# Fitting a nanobody to a helical site on a plasmid mobilization protein

A surface that mixes exposed hydrocarbon with charged and amide side chains poses two problems at once: a binder must cover the nonpolar patches, and it must offer partners to the polar groups it shields from water. The target here, a plasmid mobilization protein from Salinibacter ruber, presents such a surface along its helices and a connecting loop.

The target sequence, possibly one domain of the protein: MAKKDQQLTVRVSEEEKREIERRAGAAGRSVSRYLAEAGLSDDGQMEEEKRAELMEELGDILEELQAIGTNVNQIAYRLNARKPVPPEAVERAAEAVEQASDVVIEAIEEVA

The starting nanobody (VHH): EVQLVESGGGLVQAGGSLRLSCVASGIIFKNSIMAWYRQPPGNERDWVATILASVISYADSVKGRFTVSRDNAKNTLYLQMNSLEPEDTATYYCWDLQSDIWGQGTLVTVSS

Predicted starting complex, target first:
Amino acid sequence: MAKKDQQLTVRVSEEEKREIERRAGAAGRSVSRYLAEAGLSDDGQMEEEKRAELMEELGDILEELQAIGTNVNQIAYRLNARKPVPPEAVERAAEAVEQASDVVIEAIEEVA
Amino acid sequence: EVQLVESGGGLVQAGGSLRLSCVASGIIFKNSIMAWYRQPPGNERDWVATILASVISYADSVKGRFTVSRDNAKNTLYLQMNSLEPEDTATYYCWDLQSDIWGQGTLVTVSS
């Protein structure tokens, strides 16, 4: 490894300094090491791909929730008109909500 | 002018397989609540399976042997029937909940 005998100096706001110190501590790094690793990282393109994938997943979840809402409304109209519905239709709609909720929870955990 | 057309019925030996198709026209097929029913000779129409949003439910008598799938690009609902038994002999109908339209049916005969 090359010797670490060069120095960079940056001016930051008080708030920026506090946040950088917090992040370095959370990563188990000195501030100098944290900034050096962050500055040498080529993660901008990976961040964009990750964000695009999340947006697509959220779009799919939204579409699923809208379909469930439409289906619940259709079931309610038929019950109010005393028309047949498939067996266990309310229970199956509840199951669809639970499945969609699990996907949302997983998406939240990915970004937390 | 909703129209549902079932096909794929026929004569099959016990233990065999068949795939039924239901081609829909005149409805918004995406995410519609659709179901398969069957009518054994001399008996009432019995529920077989329902697709509601992303959830598929089955009657206990067919669970594990029958599989429903949907191809939105082809406006087609499928019923894959495996491990067929003579008790599965019936005319099979597809049904669309919103329009309350039935297909004309396709006959499945399972010989022992």
């Amino acid at each position: 490894m090359a010797k670490k005998d060069q120095q960079l100096t940056v001016r930051v706001s008080e708030e920026e300094k506090r946040e950088i110190e917090r992040r370095a501590g959370a990563a188990g790094r000195s501030v100098s090491r944290y900034l050096a690793e962050a500055g040498l990282s080529d993660d901008g393109q990976m961040e964009e791909e990750k964000r695009a994938e999340l947006m697509e997943e959220l779009g799919d979840i939204l579409e699923e929730l809208q379909a469930i809402g439409t289906n619940v409304n259709q079931i309610a109209y038929r019950l109010n008109a005393r028309k047949p519905v498939p067996p266990e239709a309310v229970e199956r709609a509840a199951e669809a909500v639970e499945q969609a909720s699990d996907v949302v929870i997983e998406a939240i955990e990915e970004v937390a | 002018e909703v129209q549902l057309v079932e096909s794929g019925g026929g004569l099959v030996q016990a233990g065999g397989s068949l795939r039924l198709s239901c081609v829909a026209s005149g409805i918004i097929f995406k995410n519609s609540i659709m179901a398969w029913y069957r009518q054994p000779p001399g008996n009432e129409r019995d529920w077989v399976a329902t697709i509601l949003a992303s959830v598929i439910s089955y009657a206990d008598s067919v669970k594990g042997r029958f599989t429903v799938s949907r191809d939105n690009a082809k406006n087609t609902l499928y019923l894959q029937m495996n491990s067929l038994e003579p008790e599965d002999t019936a005319t099979y109908y597809c049904w669309d909940l919103q329009s309350d339209i039935w297909g004309q049916g396709t006959l499945v005969t399972v010989s022992s």

Numbering runs sequentially along each chain and follows no antibody scheme. Every structure, and every gain, loss or tie, is estimated by computation rather than measured.

At the start, the binder's CDR1 touches target Glu63, Asn71 and Ile75, while its CDR2 reaches from target Glu64 and Asn71 across to Arg92 and Ala96. Its CDR3 gathers around target Gln74, Arg78 and Pro86. Each mutant is compared with the working design, the best binder so far.

## p.Ile33Phe + p.Ala53Tyr + p.Ser54Leu + p.Ile56Gln

Together, these four mutations are expected to enhance affinity. In CDR1, Phe33 keeps isoleucine's contacts with target Asn71 and Ile75, extends to Pro86 and Ala89, and adds a backbone hydrogen bond to Asn71. In CDR2, Tyr53 trades alanine's backbone hydrogen bond to target Asn71 for packing against Glu64, Ile68, Ala96, Gln99 and Ala100.

Binder Leu54 gives up serine's hydrogen bonds to target Glu64 and only grazes Gln99, while binder Gln56 brushes target Arg92. Target Glu64 now pairs with binder Lys30 and Asn31. The two rings plausibly help by covering more nonpolar surface, although this mutant cannot apportion the credit. All four mutations enter the working design.

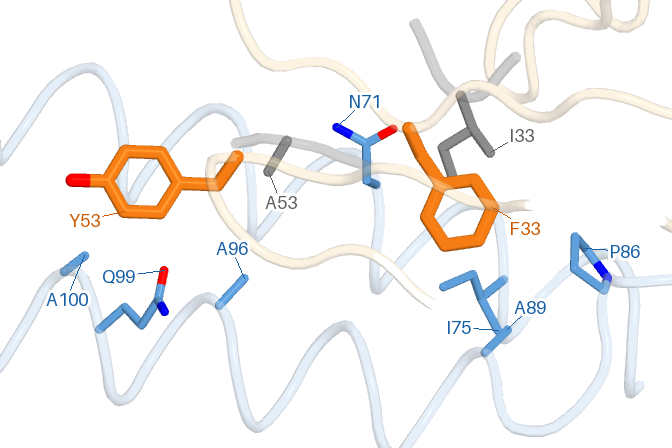
Binder p.Ala53Tyr and p.Ile33Phe, with old side chains gray, new ones orange, and target residues including Asn71, Ile75, Pro86 and Ala96 blue. Dashes in these pictures mark polar contacts in a single prediction; a bond that most other predictions lack is treated as absent in the text.

## p.Phe33Leu + p.Leu52Ile + p.Ser57Ile + p.Leu97Phe

This mutant is predicted to bind far more weakly. It alters three binder residues that meet target Asn71, plus the serine beside target Arg92. Every replacement is hydrophobic, so shape may be the difficulty, but no reliable pose emerges to show where.

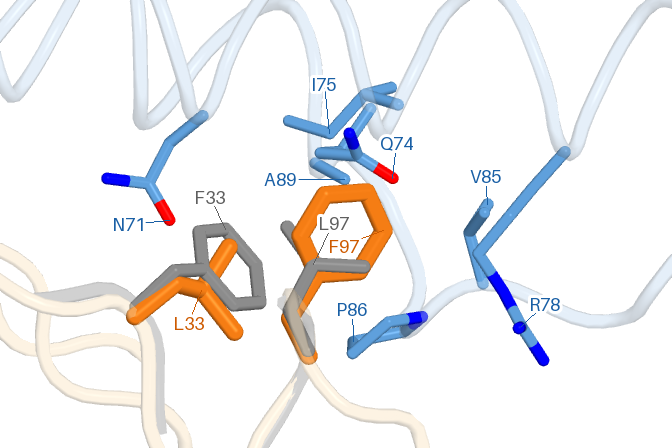
Binder p.Leu97Phe and p.Phe33Leu, overlaid on the working design's pose near target Asn71, Gln74, Ile75 and Pro86.

## p.Leu52Phe

Predicted affinity is essentially unchanged. Leu52 in CDR2 lies against target Ile68, Asn71, Ala93 and Ala96; phenylalanine keeps these and adds Val72, while binder Asn31 loses its hydrogen bond to target Glu64. There seems to be room for a ring but no net reward, and leucine stays.

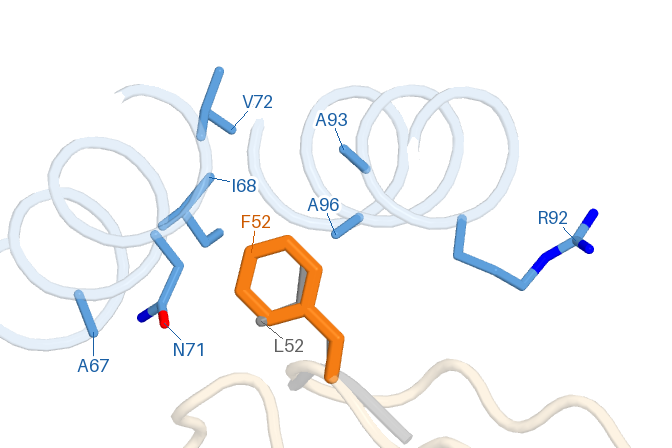
Binder p.Leu52Phe among target Ile68, Asn71, Val72, Ala93 and Ala96.

## p.Phe33Ala + p.Leu52Ile + p.Tyr53Lys + p.Ser57Trp

By the score, this combination is far inferior. Its placement on the target is uncertain, so its new contacts are unknown. Removing both broadly packed rings could be costly, as could forcing tryptophan in beside target Arg92.

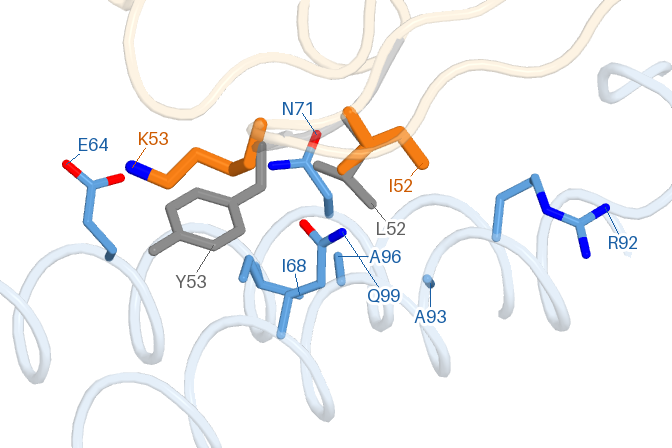
Binder p.Tyr53Lys and p.Leu52Ile, superimposed on the working design's pose beside target Glu64, Ile68, Asn71 and Ala96.

## p.Ser57Tyr

This single mutation is expected to reduce affinity sharply. Ser57 in CDR2 rests against target Arg92, and with tyrosine there the complex cannot be modelled with confidence. A reasonable inference is that the space suits only a small side chain.

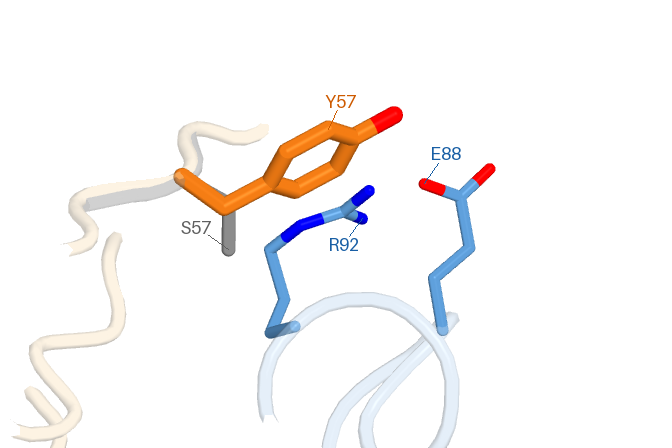
Binder p.Ser57Tyr, laid onto the working design's pose next to target Glu88 and Arg92.

## p.Tyr53Gly

The glycine mutant is predicted to bind much more weakly. Where tyrosine spans target Glu64, Ile68, Ala96, Gln99 and Ala100, glycine holds no lasting contact. Binder Lys30 and Asn31 also lose their bonds to target Glu64, although Asn31 regains a backbone hydrogen bond to target Asn71. Lost packing and a more flexible loop may both contribute.

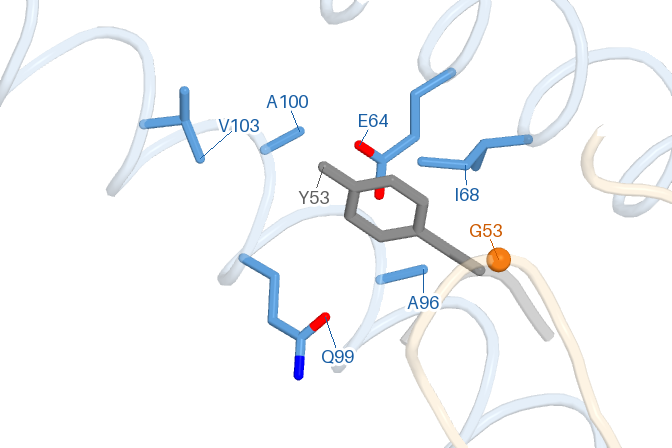
Binder p.Tyr53Gly facing target Glu64, Ile68, Ala96, Gln99 and Ala100.

## p.Tyr53Ala

Restoring the original alanine is far inferior by the score. It reaches only target Glu64, binder Lys30 shifts its salt bridge to target Glu63, and binder Asn31 loses its hydrogen bond. Alanine lacks glycine's unusual flexibility, so the missing tyrosine side chain is the likelier cause of both losses. Tyr53 stays.

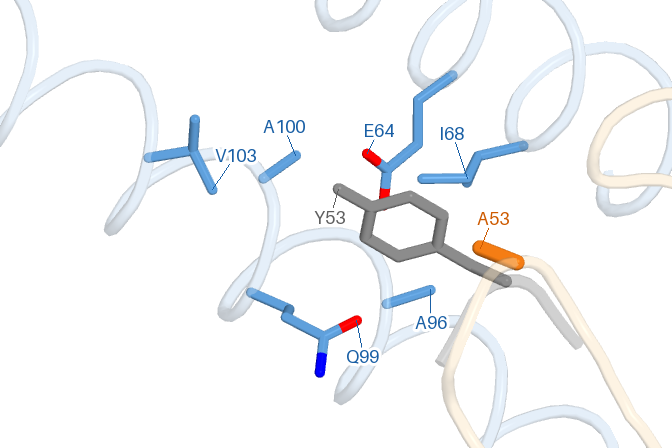
Binder p.Tyr53Ala with target Glu64, Ile68, Ala96, Gln99 and Ala100.

## p.Leu52Ser

With serine here, the nanobody is predicted to bind far more weakly. No trustworthy arrangement of the complex is found. The small polar side chain probably cannot fill the space that leucine or phenylalanine occupies among target Ile68, Asn71, Ala93 and Ala96.

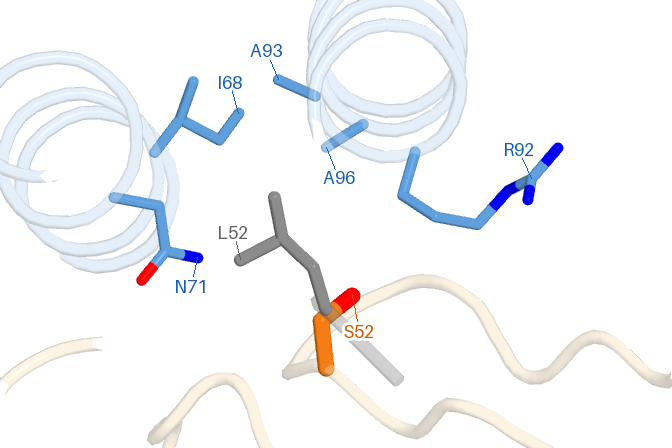
Binder p.Leu52Ser near target Ile68, Asn71, Ala93 and Ala96.

## p.Thr50Tyr + p.Tyr53Gln + p.Val55His + p.Asp100Ala

A large reduction in affinity is expected from this set. It enlarges two CDR2 residues, removes the Tyr53 ring, and deletes the CDR3 carboxylate that pairs with target Arg78. Without a dependable pose, any of these could be responsible.

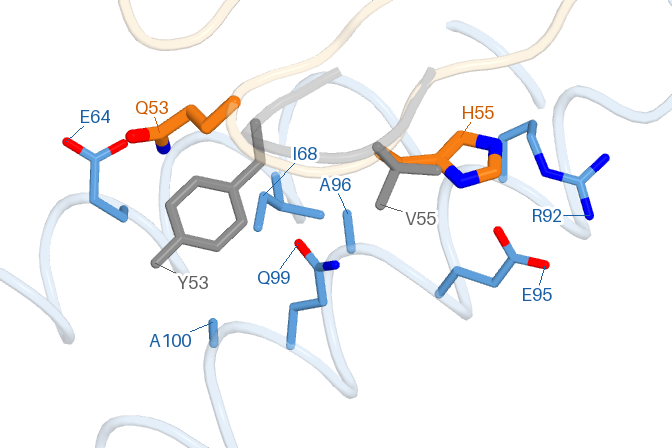
Binder p.Val55His and p.Tyr53Gln, overlaid on the working design's pose by target Ile68, Arg92, Glu95 and Gln99.

## p.Phe33Leu + p.Leu52Phe + p.Tyr53Phe + p.Asp100Asn

The score rates this mutant far inferior, and its binding geometry is unresolved. Since p.Leu52Phe is neutral alone, suspicion falls on the other mutations or on the combination. Each looks conservative, yet between them the binder loses a ring at position 33, a hydroxyl at 53 and a charge at 100.

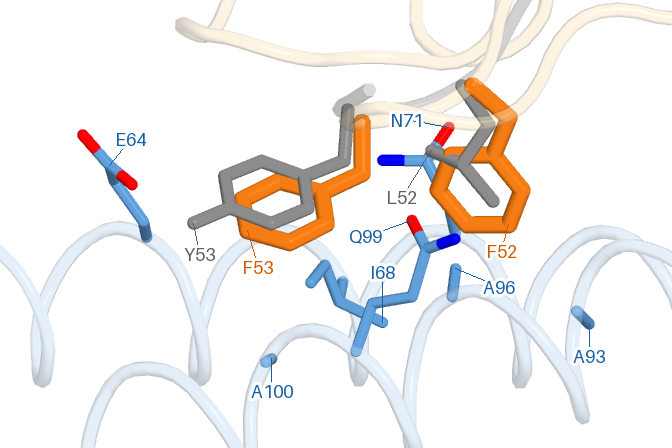
Binder p.Tyr53Phe and p.Leu52Phe with target Glu64, Ile68, Asn71 and Ala96.

## p.Val55Ser

The serine mutant is predicted to bind more tightly. Val55 in CDR2 lies against target Arg92, Glu95, Ala96 and Gln99, a largely polar neighborhood to which its side chain can offer no hydrogen bond. Serine gives up the Ala96 contact but stays against Arg92 and Glu95 and hydrogen-bonds to both. Binder Ser55 and Leu54 also each gain a backbone hydrogen bond to target Gln99.

The likely lesson is that a hydrocarbon group surrounded by polar partners can be worth exchanging for a small hydroxyl, which both donates and accepts hydrogen bonds. Ser55 joins the working design.

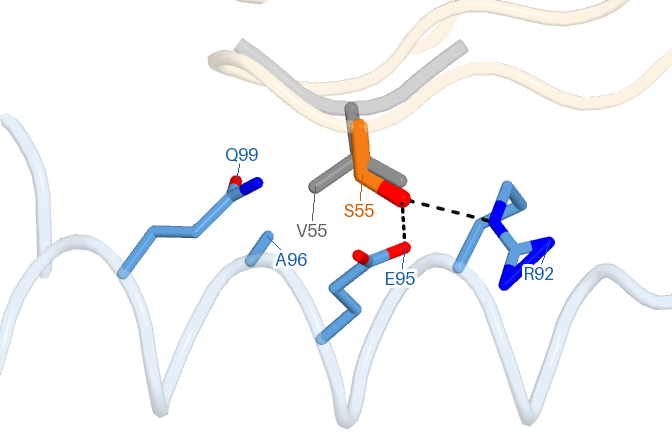
Binder p.Val55Ser beside target Arg92, Glu95, Ala96 and Gln99.

## p.Tyr53Phe + p.Ser57Leu + p.Leu97Phe + p.Asp100Ser

These mutations are expected to reduce affinity greatly. The model is too uncertain to supply contacts, but serine at binder position 100 cannot keep the salt bridge to target Arg78, and leucine at 57 may crowd target Arg92. The effect of removing the tyrosine hydroxyl cannot be separated from the rest.

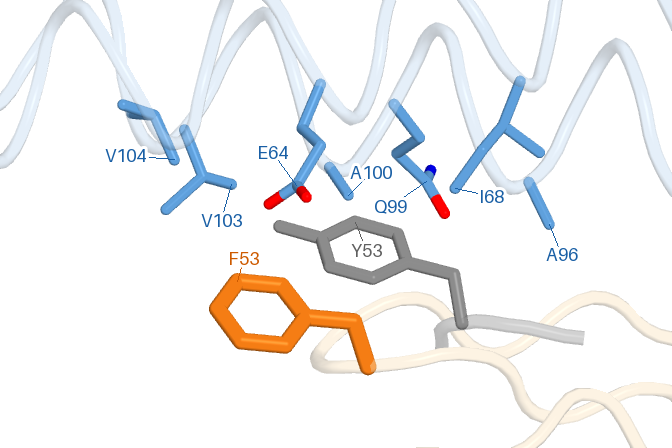
Binder p.Tyr53Phe facing target Glu64, Ile68, Ala96, Gln99 and Ala100.

## p.Asn31Phe

Phenylalanine at this CDR1 position is far inferior by the score. Asn31 hydrogen-bonds to target Glu64; the replacement instead lies against Glu63, Glu64 and Ala67 and makes a backbone hydrogen bond to Asn71. Meanwhile, binder Lys30 loses its salt bridge to target Glu64, and binder Phe33 its backbone hydrogen bond to target Asn71. Covering a carboxylate while taking away its polar partners probably costs more than the wider contact returns.

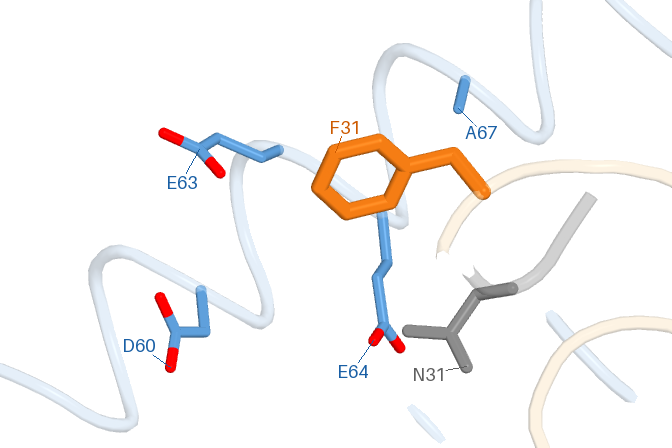
Binder p.Asn31Phe near target Asp60, Glu63, Glu64 and Ala67.

## p.Asp100Tyr

Much weaker binding is predicted for this mutant. Asp100 in CDR3 forms a salt bridge with target Arg78, which neutral tyrosine cannot reproduce. Lost charge pairing is a natural explanation, although with no credible pose the added bulk cannot be ruled out.

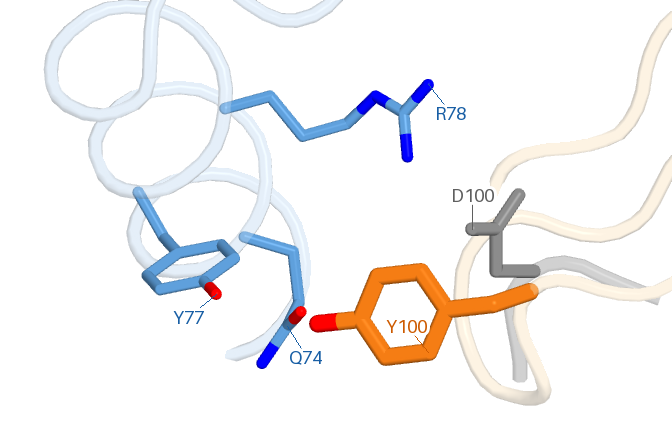
Binder p.Asp100Tyr, placed on the working design's pose near target Gln74, Tyr77 and Arg78.

## p.Ser32Met + p.Leu54Tyr + p.Ser55Asn + p.Ser57Arg

Affinity is expected to fall steeply with this combination, for which no convincing complex appears. Asparagine may not reproduce the hydrogen bonds of binder Ser55, and arginine at 57 would bring both bulk and a like charge close to target Arg92. Neither idea is tested in isolation here.

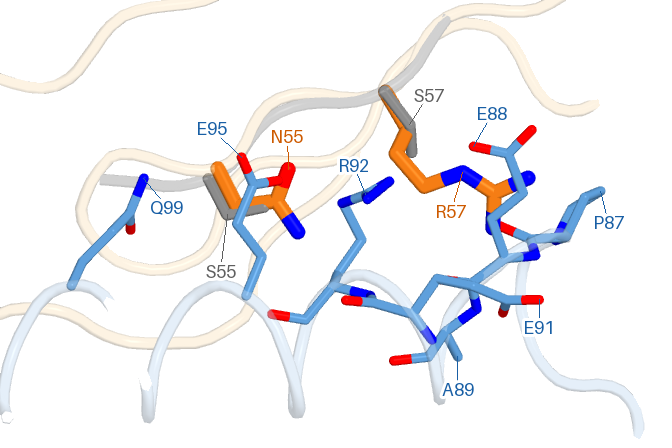
Binder p.Ser55Asn and p.Ser57Arg, superimposed on the working design's pose by target Glu88, Arg92, Glu95 and Gln99.

## p.Trp95Phe

The smaller aromatic is expected to reduce affinity. Trp95 in CDR3 rests on target Arg78 and Pro86, whereas phenylalanine only skims Arg78. Binder Leu97 also loses contact with target Asn71. New contacts from binder Lys30 to target Glu63 and from binder Gln98 to target Thr70 apparently do not compensate, suggesting that the reach of the indole matters.

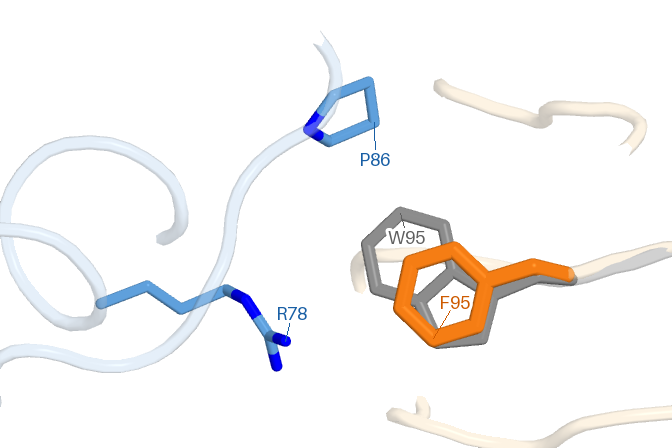
Binder p.Trp95Phe with target Arg78 and Pro86.

## p.Leu52Asp

This mutant is predicted to bind more weakly. In the working design, leucine touches target Asn71, Ala93 and Ala96; aspartate keeps Ala96 and hydrogen-bonds to Asn71. Binder Gln98 also gains a bond to target Asn71, and binder Ser55 one to the backbone of target Arg92. However, binder Phe33 loses its backbone bond to target Asn71, and binder Trp95 leaves target Arg78.

The new bonds may not repay the cost of removing water from a charged group. Taken with the serine and phenylalanine results, this points to a need for nonpolar bulk at position 52.

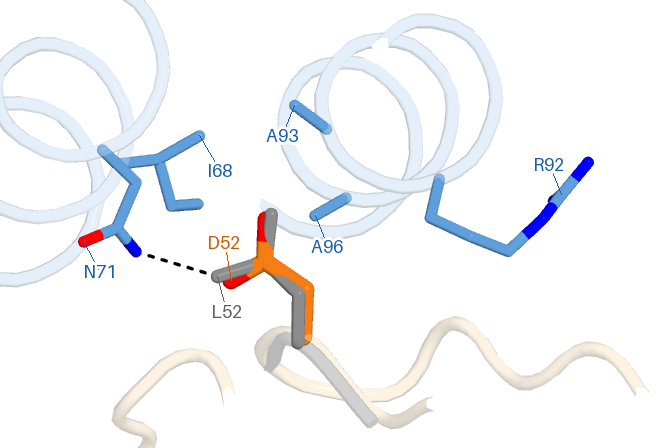
Binder p.Leu52Asp among target Ile68, Asn71, Arg92, Ala93 and Ala96.

## p.Leu54Pro + p.Ser57Ile + p.Leu97Met + p.Asp100Trp

By the score, this set is far inferior, and its contacts cannot be assigned reliably. Proline could distort the CDR2 backbone that bonds to target Gln99. The mutant also enlarges binder position 57 and removes the acidic partner of target Arg78, both unfavorable in earlier single mutants.

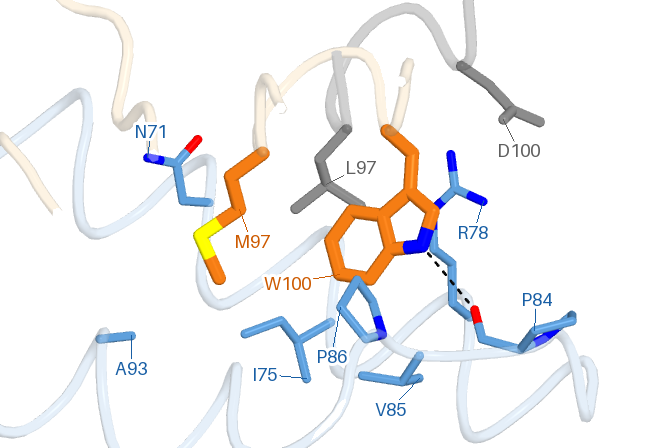
Binder p.Leu97Met and p.Asp100Trp near target Asn71, Ile75, Arg78 and Pro86.

## p.Asn31Phe + p.Phe33Pro + p.Tyr53Glu + p.Leu97Ile

This nanobody is predicted to bind far more weakly, with no well-defined position on the target. It carries p.Asn31Phe, already costly alone, and loses the rings at 33 and 53. Glutamate at binder position 53 might also repel target Glu64. The working design is unchanged.

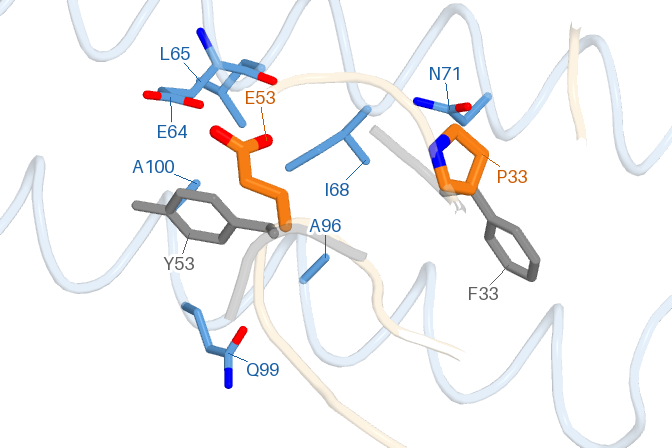
Binder p.Tyr53Glu and p.Phe33Pro, overlaid on the working design's pose beside target Glu64, Ile68, Asn71 and Ala96.

## The resulting design

The best design overall carries p.Ile33Phe + p.Ala53Tyr + p.Ser54Leu + p.Val55Ser + p.Ile56Gln. It is far superior to the starting nanobody by the score, and its interface is predicted with moderate confidence.

Its sequence: EVQLVESGGGLVQAGGSLRLSCVASGIIFKNSFMAWYRQPPGNERDWVATILYLSQSYADSVKGRFTVSRDNAKNTLYLQMNSLEPEDTATYYCWDLQSDIWGQGTLVTVSS

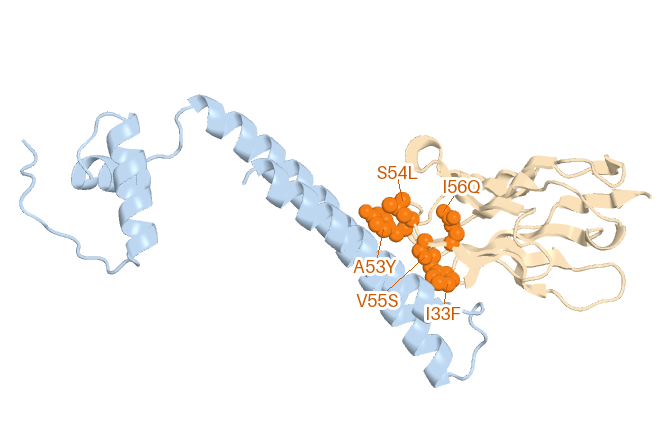
The whole final complex, with the target pale blue, the binder pale orange, and side chains that differ from the start as orange spheres.

## What this target wants from a binder

The predictions favor large, mostly nonpolar side chains at the center of the interface. Binder Tyr53 covers the patch around target Ile68, Ala96 and Ala100, with leucine or phenylalanine beside it at position 52, and binder Trp95 spans target Arg78 and Pro86. Binder Phe33 and Leu97 complete the packing around target Asn71, although neither position is tested alone.

Around that center, the predictions favor matched polar partners: binder Lys30 and Asn31 for target Glu64, binder Ser55 for target Arg92 and Glu95, and binder Asp100 for target Arg78. They disfavor shrinking positions 53 or 95, making 52 polar or charged, adding bulk at 57, and replacing the polar groups at 31 or 100 with aromatic rings.